Client: The target is a prealbumin-like fold domain-containing protein from Planctomycetia.

Target sequence: MTQNNSQQYRLIDAEGVELAHADTIAYFKGVAADLKPGRYTIQEVVADSLGHAHEVRNWGSVTHLADGAIVLHEDDPTT

Starting minibinder: HLVYELEYRESRSLVEAASPAQLNRAALRFAREVAREDAGPGYLDVRVRPLRTYREGDRYVMTFRITYLAIVARPAQ

Consultant: All structures and outcomes here are computed, so each verdict reflects a predicted interface score rather than a measured affinity.

Client: How does L14V, in the binder's first strand, compare with the starting baseline?

Consultant: It is far inferior by the score. L14 forms a backbone hydrogen bond with target L72 and also rests against that residue. Valine keeps the bond but loses the packing, which suggests that its shorter side chain cannot reach.

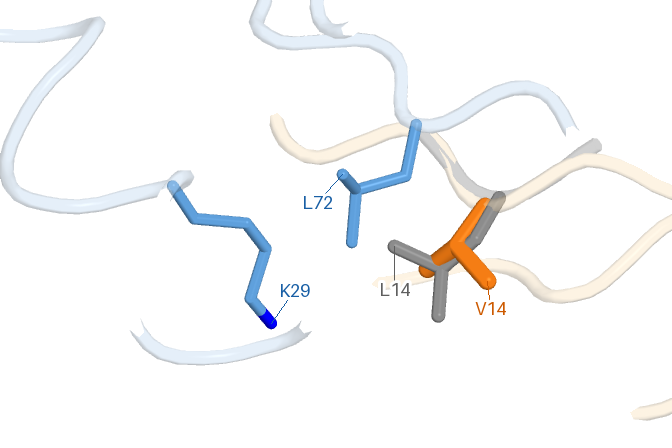
L14V near target K29 and L72, with the old side chain gray, the new one orange and target residues blue. In every panel, a dashed line is a polar contact in that particular model; a bond that most other predictions lack is treated as absent in the text.

Client: What about F30L, in the binder's first helix?

Consultant: By the score, this candidate is far inferior. F30 lies against target R39, T63, V71 and H73, whereas the leucine version cannot be placed reliably. Leucine is also hydrophobic, but probably cannot cover the same surface as a broad ring.

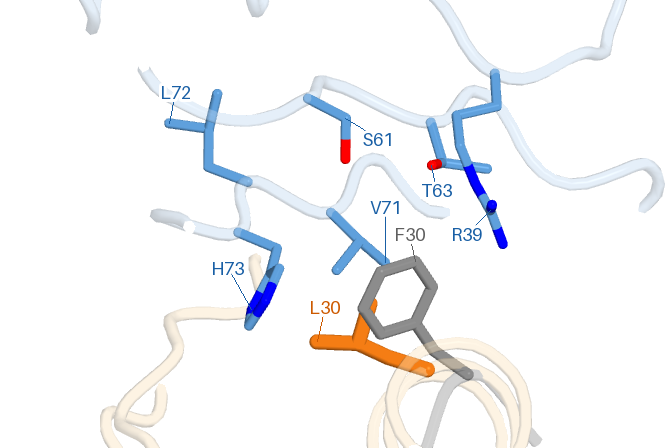
F30L with target R39, T63, V71 and H73.

Client: And F30Y together with S11A in the first strand?

Consultant: The pair is far inferior by the score, and its placement is uncertain. Binder S11 only grazes target H73 and E74. Tyrosine preserves the ring at position 30 but adds a hydroxyl that may be hard to accommodate, though neither substitution is isolated.

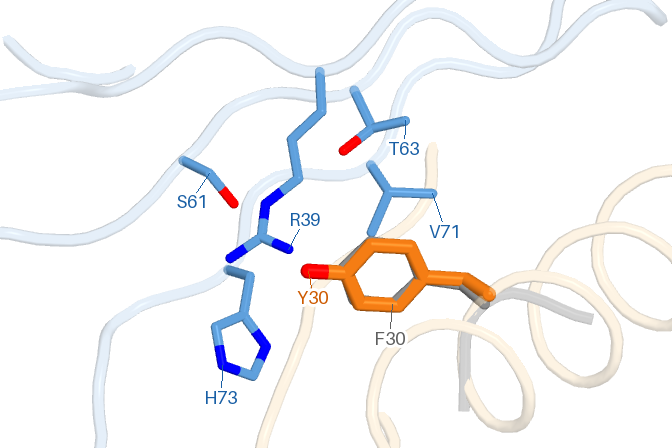
F30Y beside target R39, T63, V71 and H73.

Client: How does L14R fare with Q22D in the first helix?

Consultant: It is far inferior by the score. In the baseline, L14 meets target L72, while Q22 touches target D67 and hydrogen-bonds to its backbone. The candidate has no dependable binding geometry. A charge beside L72 or an acid beside D67 could each be responsible.

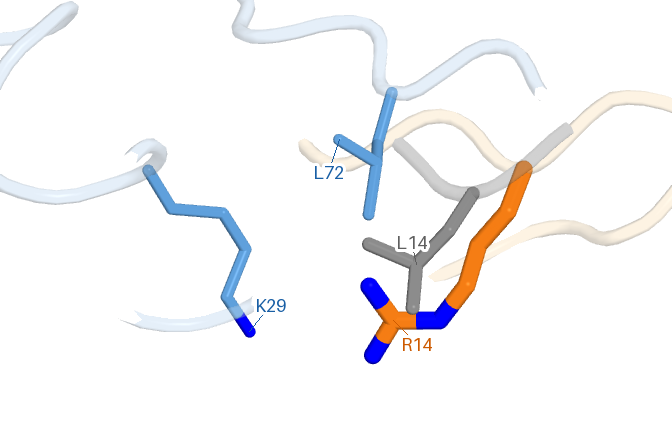
L14R near target K29 and L72.

Client: What does F30H do?

Consultant: It leaves the design far inferior by the score, with no trustworthy position on the target. Histidine is aromatic but smaller and more polar. Along with the leucine and tyrosine candidates, this suggests that the patch around target V71 prefers a large, nonpolar ring.

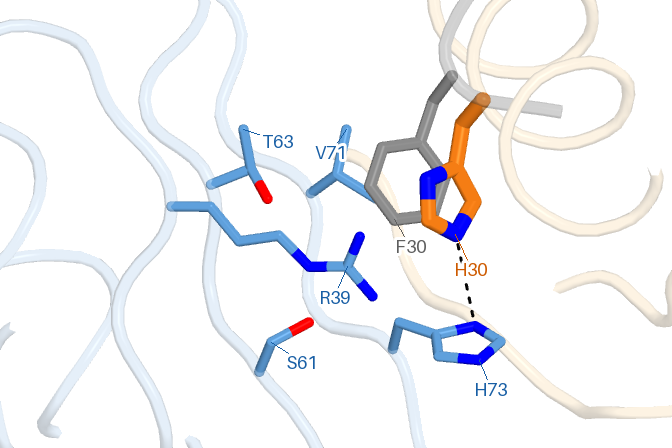
F30H among target R39, T63, V71 and H73.

Client: What about R12D, in the first strand?

Consultant: That is inferior by the score. R12's backbone hydrogen bond to target E74 disappears, and aspartate only skims H73 and E74. Binder F30 and V34 also lose their packing with target R39 and H73, respectively. Repulsion from the acidic E74 may loosen this end of the strand.

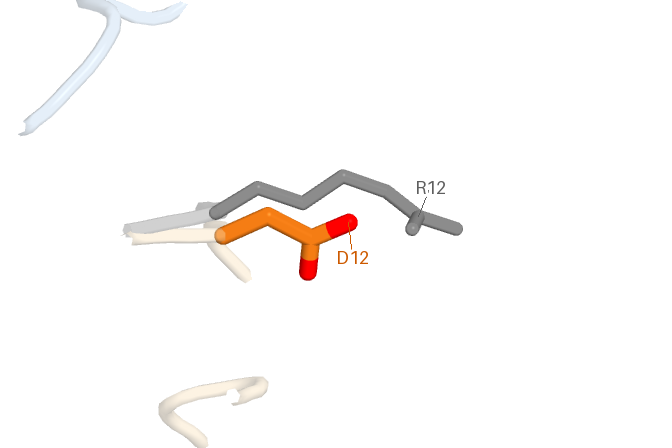
The binder's R12D substitution in close-up.

Client: And L14R alone?

Consultant: It is far inferior by the score, again without a reliable placement, so arginine is damaging even without Q22D. A long, charged side chain seems a poor replacement for leucine against the hydrophobic target L72.

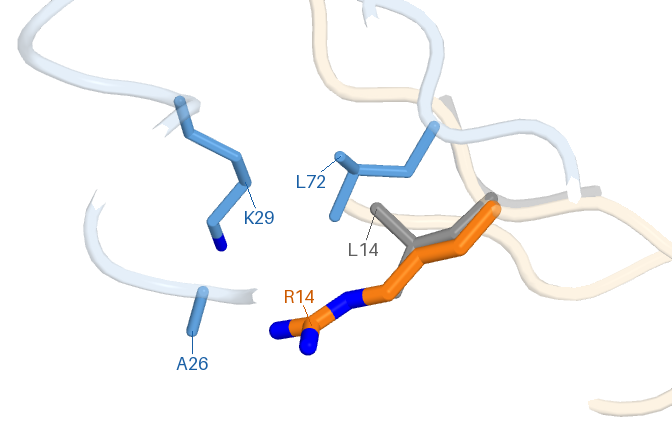
L14R, laid onto the baseline's pose, near target A26, K29 and L72.

Client: Suppose V34T in the first helix accompanies I66L in the third strand?

Consultant: The result is about level by the score, so the baseline stays. V34 leans on target H73, while the similarly shaped but polar threonine only brushes H73 and R39. Position 66 remains marginal to H73. The valine contact appears dispensable here.

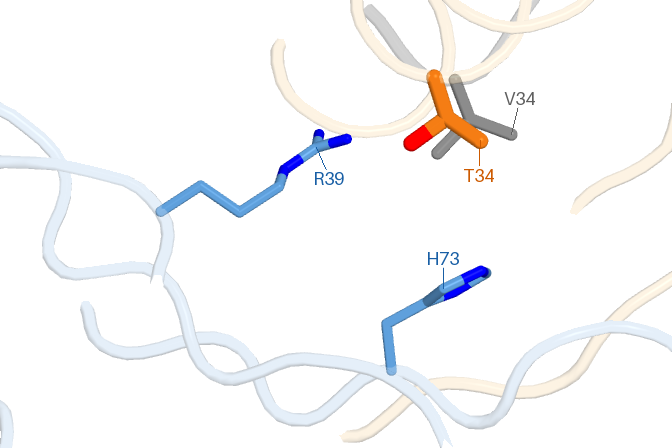
V34T beside target R39 and H73.

Client: What happens with L14D and A17E, both in the first strand?

Consultant: This candidate is far inferior by the score, and its docking is unresolved. Aspartate replaces the nonpolar partner of target L72, while glutamate replaces an alanine that hardly reaches target A69. Earlier results make L14D the likelier cause, but A17E may contribute.

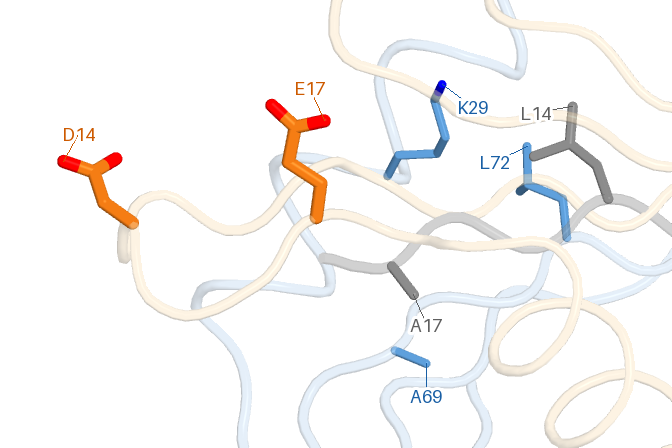
L14D and A17E, laid onto the baseline's pose, with target K29, A69 and L72.

Client: How about V15Y in the first strand, with Q22H?

Consultant: They are roughly equivalent to the baseline by the score and are not kept. V15 contacts target V71, and tyrosine extends that to L65 and A69. However, H22 gives up target D67, and binder L14 and F30 lose packing with target L72 and R39, respectively. Gains may offset losses, and losing the L72 packing is evidently not always costly.

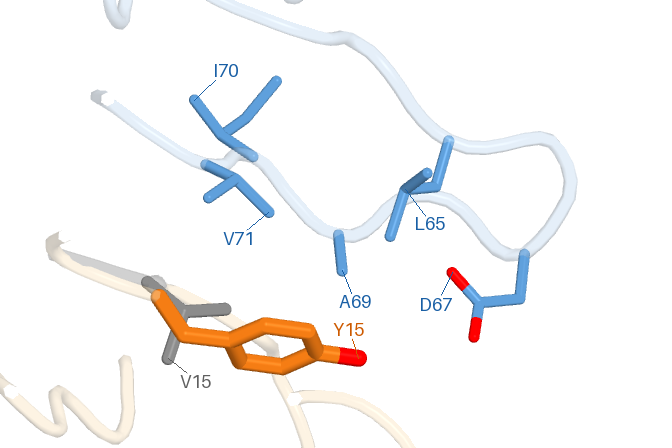
V15Y with target L65, A69 and V71.

Client: And I66L by itself?

Consultant: It is essentially tied by the score, and I66 stays. Either side chain makes only glancing contact with target H73, so exchanging these similarly sized hydrophobic residues seems to matter little.

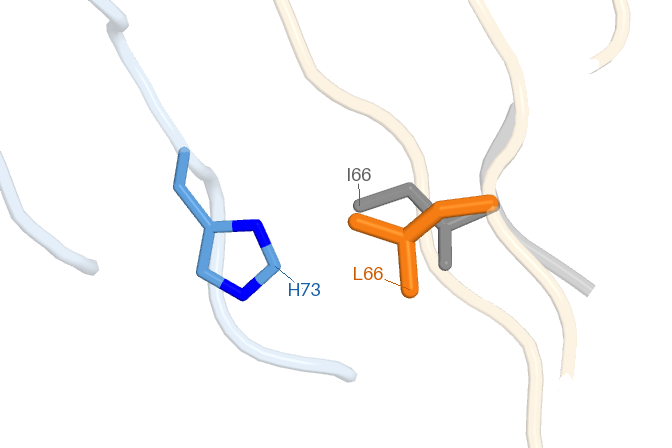
I66L near target H73.

Client: What of E16Y in the first strand with E56L in the second?

Consultant: By the score, the combination is far inferior. Both glutamates form salt bridges with target K29, and E16 also makes a backbone hydrogen bond with target I70. The candidate has no credible pose, plausibly because the lysine loses both acidic partners, although the separate effects are unknown.

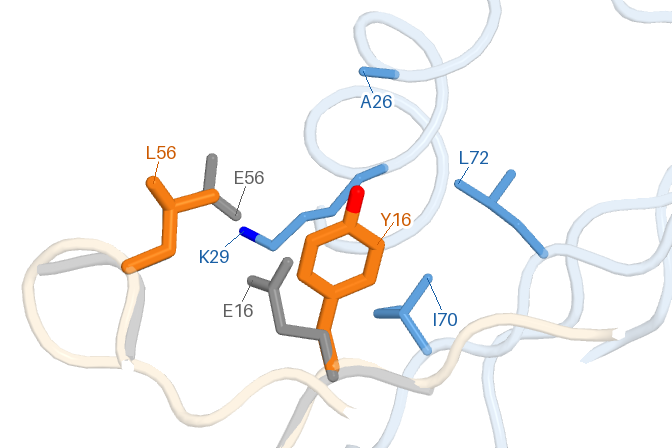
E16Y and E56L with target K29, I70 and L72.

Client: How do R12H and E56Y do together?

Consultant: They are inferior by the score. Histidine retains the backbone bond to target E74, but Y56 makes no lasting target contact in place of the K29 salt bridge. That loss is a reasonable explanation, though R12H may share the cost.

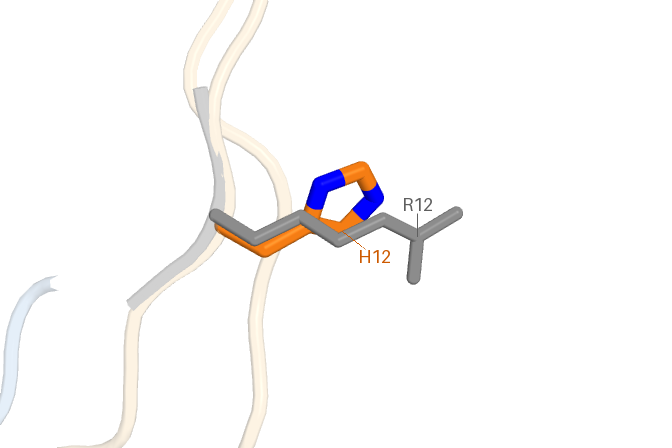
The binder's R12H substitution in close-up.

Client: What about E37R in the first helix, with G42N in a loop?

Consultant: This candidate is superior by the score and becomes the baseline. The contacts do not explain why. E37's salt bridge with target R39 gives way to two neighbouring positive charges, and binder F30 loses its contact with R39. Position 42 has no persistent target contact before or after. Both substitutions carry forward, and neither can be credited alone.

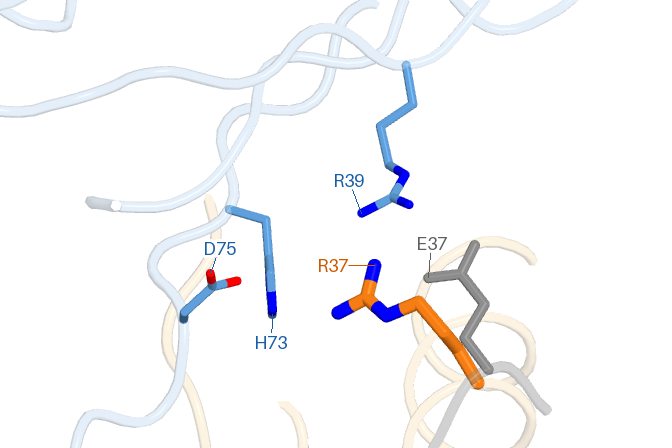
E37R beside target R39, H73 and D75.

Client: On that baseline, what does S13A in the first strand do?

Consultant: It is superior by the score and joins the baseline. S13 hydrogen-bonds to target H73, whereas alanine nestles against it. Binder S11 now both hydrogen-bonds to H73 and lies against it, and binder R37 gains packing with target R39. Removing the hydroxyl may let the histidine settle on a small nonpolar surface while S11 supplies the polar partner.

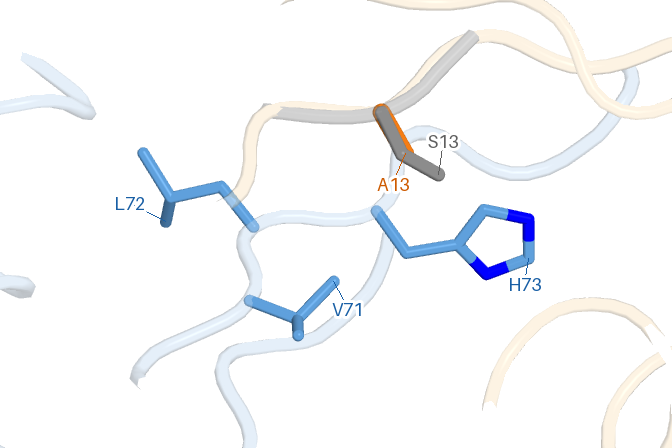
S13A with target V71, L72 and H73.

Client: And I66R?

Consultant: That is far inferior by the score. Arginine, like isoleucine, scarcely meets target H73, but binder S11 loses its packing there and R12 loses its backbone bond to target E74. Since leucine is tolerated, the added charge or length may disturb the first strand indirectly.

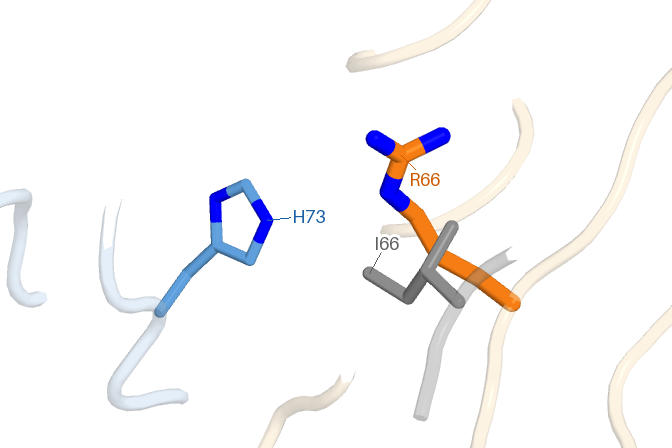
I66R near target H73.

Client: How does R9N in the first strand fare with A26W in the first helix?

Consultant: The pair is far inferior by the score. Position 9 has no stable target contact either way. Binder A26 lightly touches target L65 and A69, while tryptophan presses against both and against D67, with which it forms a hydrogen bond. Meanwhile, binder Q22 loses its hold on D67. The bulky ring may displace that interaction, though R9N is not ruled out.

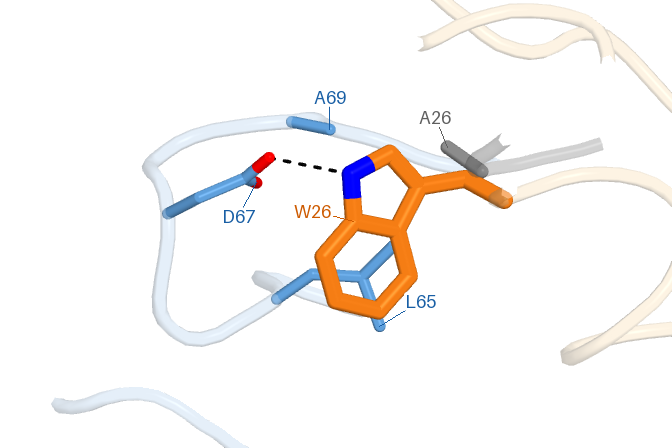
A26W with target L65, D67 and A69.

Client: What if L14V and V15Y are combined?

Consultant: By the score, they are far inferior. Tyrosine again spreads across target L65, A69 and V71, and valine keeps only the backbone bond with L72. Binder R9 and E10 gain contacts with target T79 and D76, but Q22 leaves target D67 and E56 loses its bridge to target K29. The outcome resembles L14V alone, suggesting that the added contacts cannot make up for it.

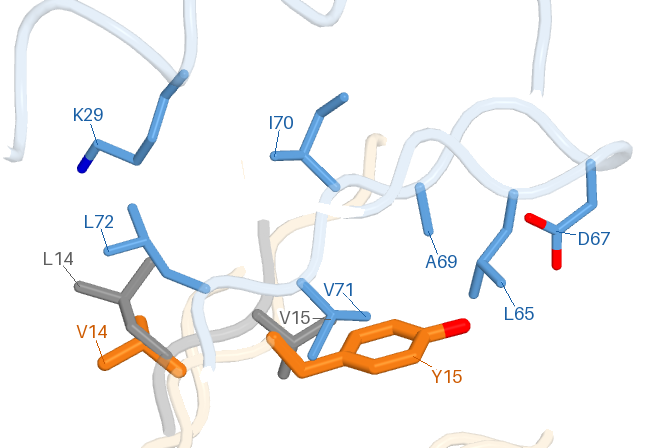
V15Y and L14V with target L65, A69, V71 and L72.

Client: And A26L in the binder?

Consultant: It is inferior by the score. Leucine only brushes target L65, D67 and A69, adding little over alanine. Binder R59 gains a hydrogen bond to the backbone of target G68, but L14 loses its packing with target L72 and Q22 loses D67. As with tryptophan, extra bulk here may shift the helix.

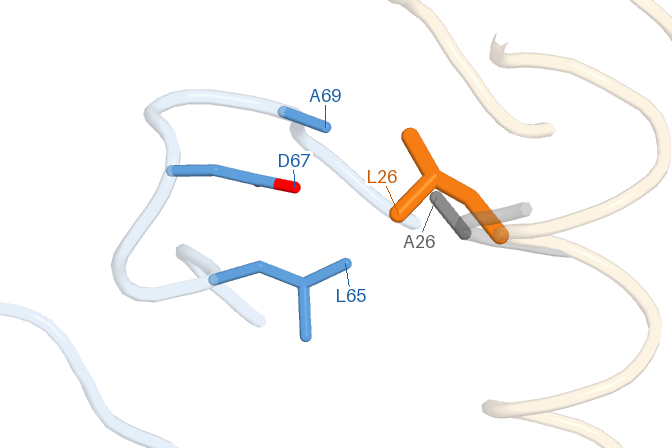
A26L beside target L65, D67 and A69.

Client: Which design is best overall?

Consultant: The one carrying S13A, E37R and G42N. It is far superior to the start by the score, and its interface is predicted with confidence.

Final sequence: HLVYELEYRESRALVEAASPAQLNRAALRFAREVARRDAGPNYLDVRVRPLRTYREGDRYVMTFRITYLAIVARPAQ

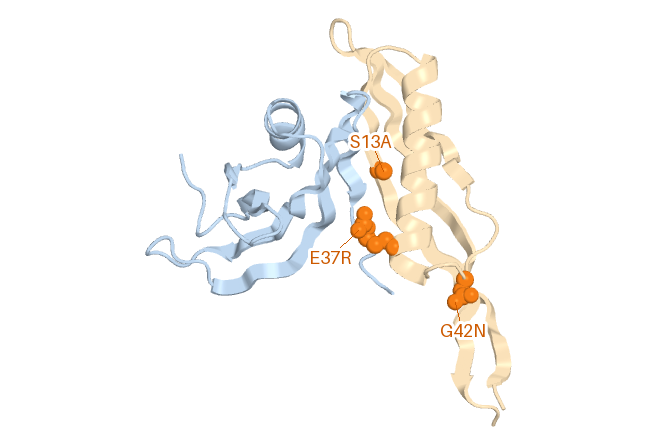
The whole final complex, with the target pale blue, the binder pale orange and side chains that differ from the start as orange spheres.

Client: What does this target want from a binder?

Consultant: The predictions favor a strand whose backbone pairs with target E74, L72 and I70 through binder positions 12, 14 and 16. Along it, they favor leucine at 14 against target L72, a hydrophobic residue at 15 over V71, and alanine at 13 with serine at 11 around H73. The acidic binder residues E16 and E56 complement target K29.

On the helix, they favor phenylalanine at 30 over target T63, V71 and H73, and a small residue at 26, apparently leaving Q22 free to reach target D67. Binder R37 and N42 are favored as a pair, for unclear reasons, while positions 34 and 66 tolerate the conservative substitutions tried.

The predictions argue against shortening or charging position 14, replacing F30, placing aspartate at 12 or arginine at 66, enlarging position 26, and removing the acids that face target K29.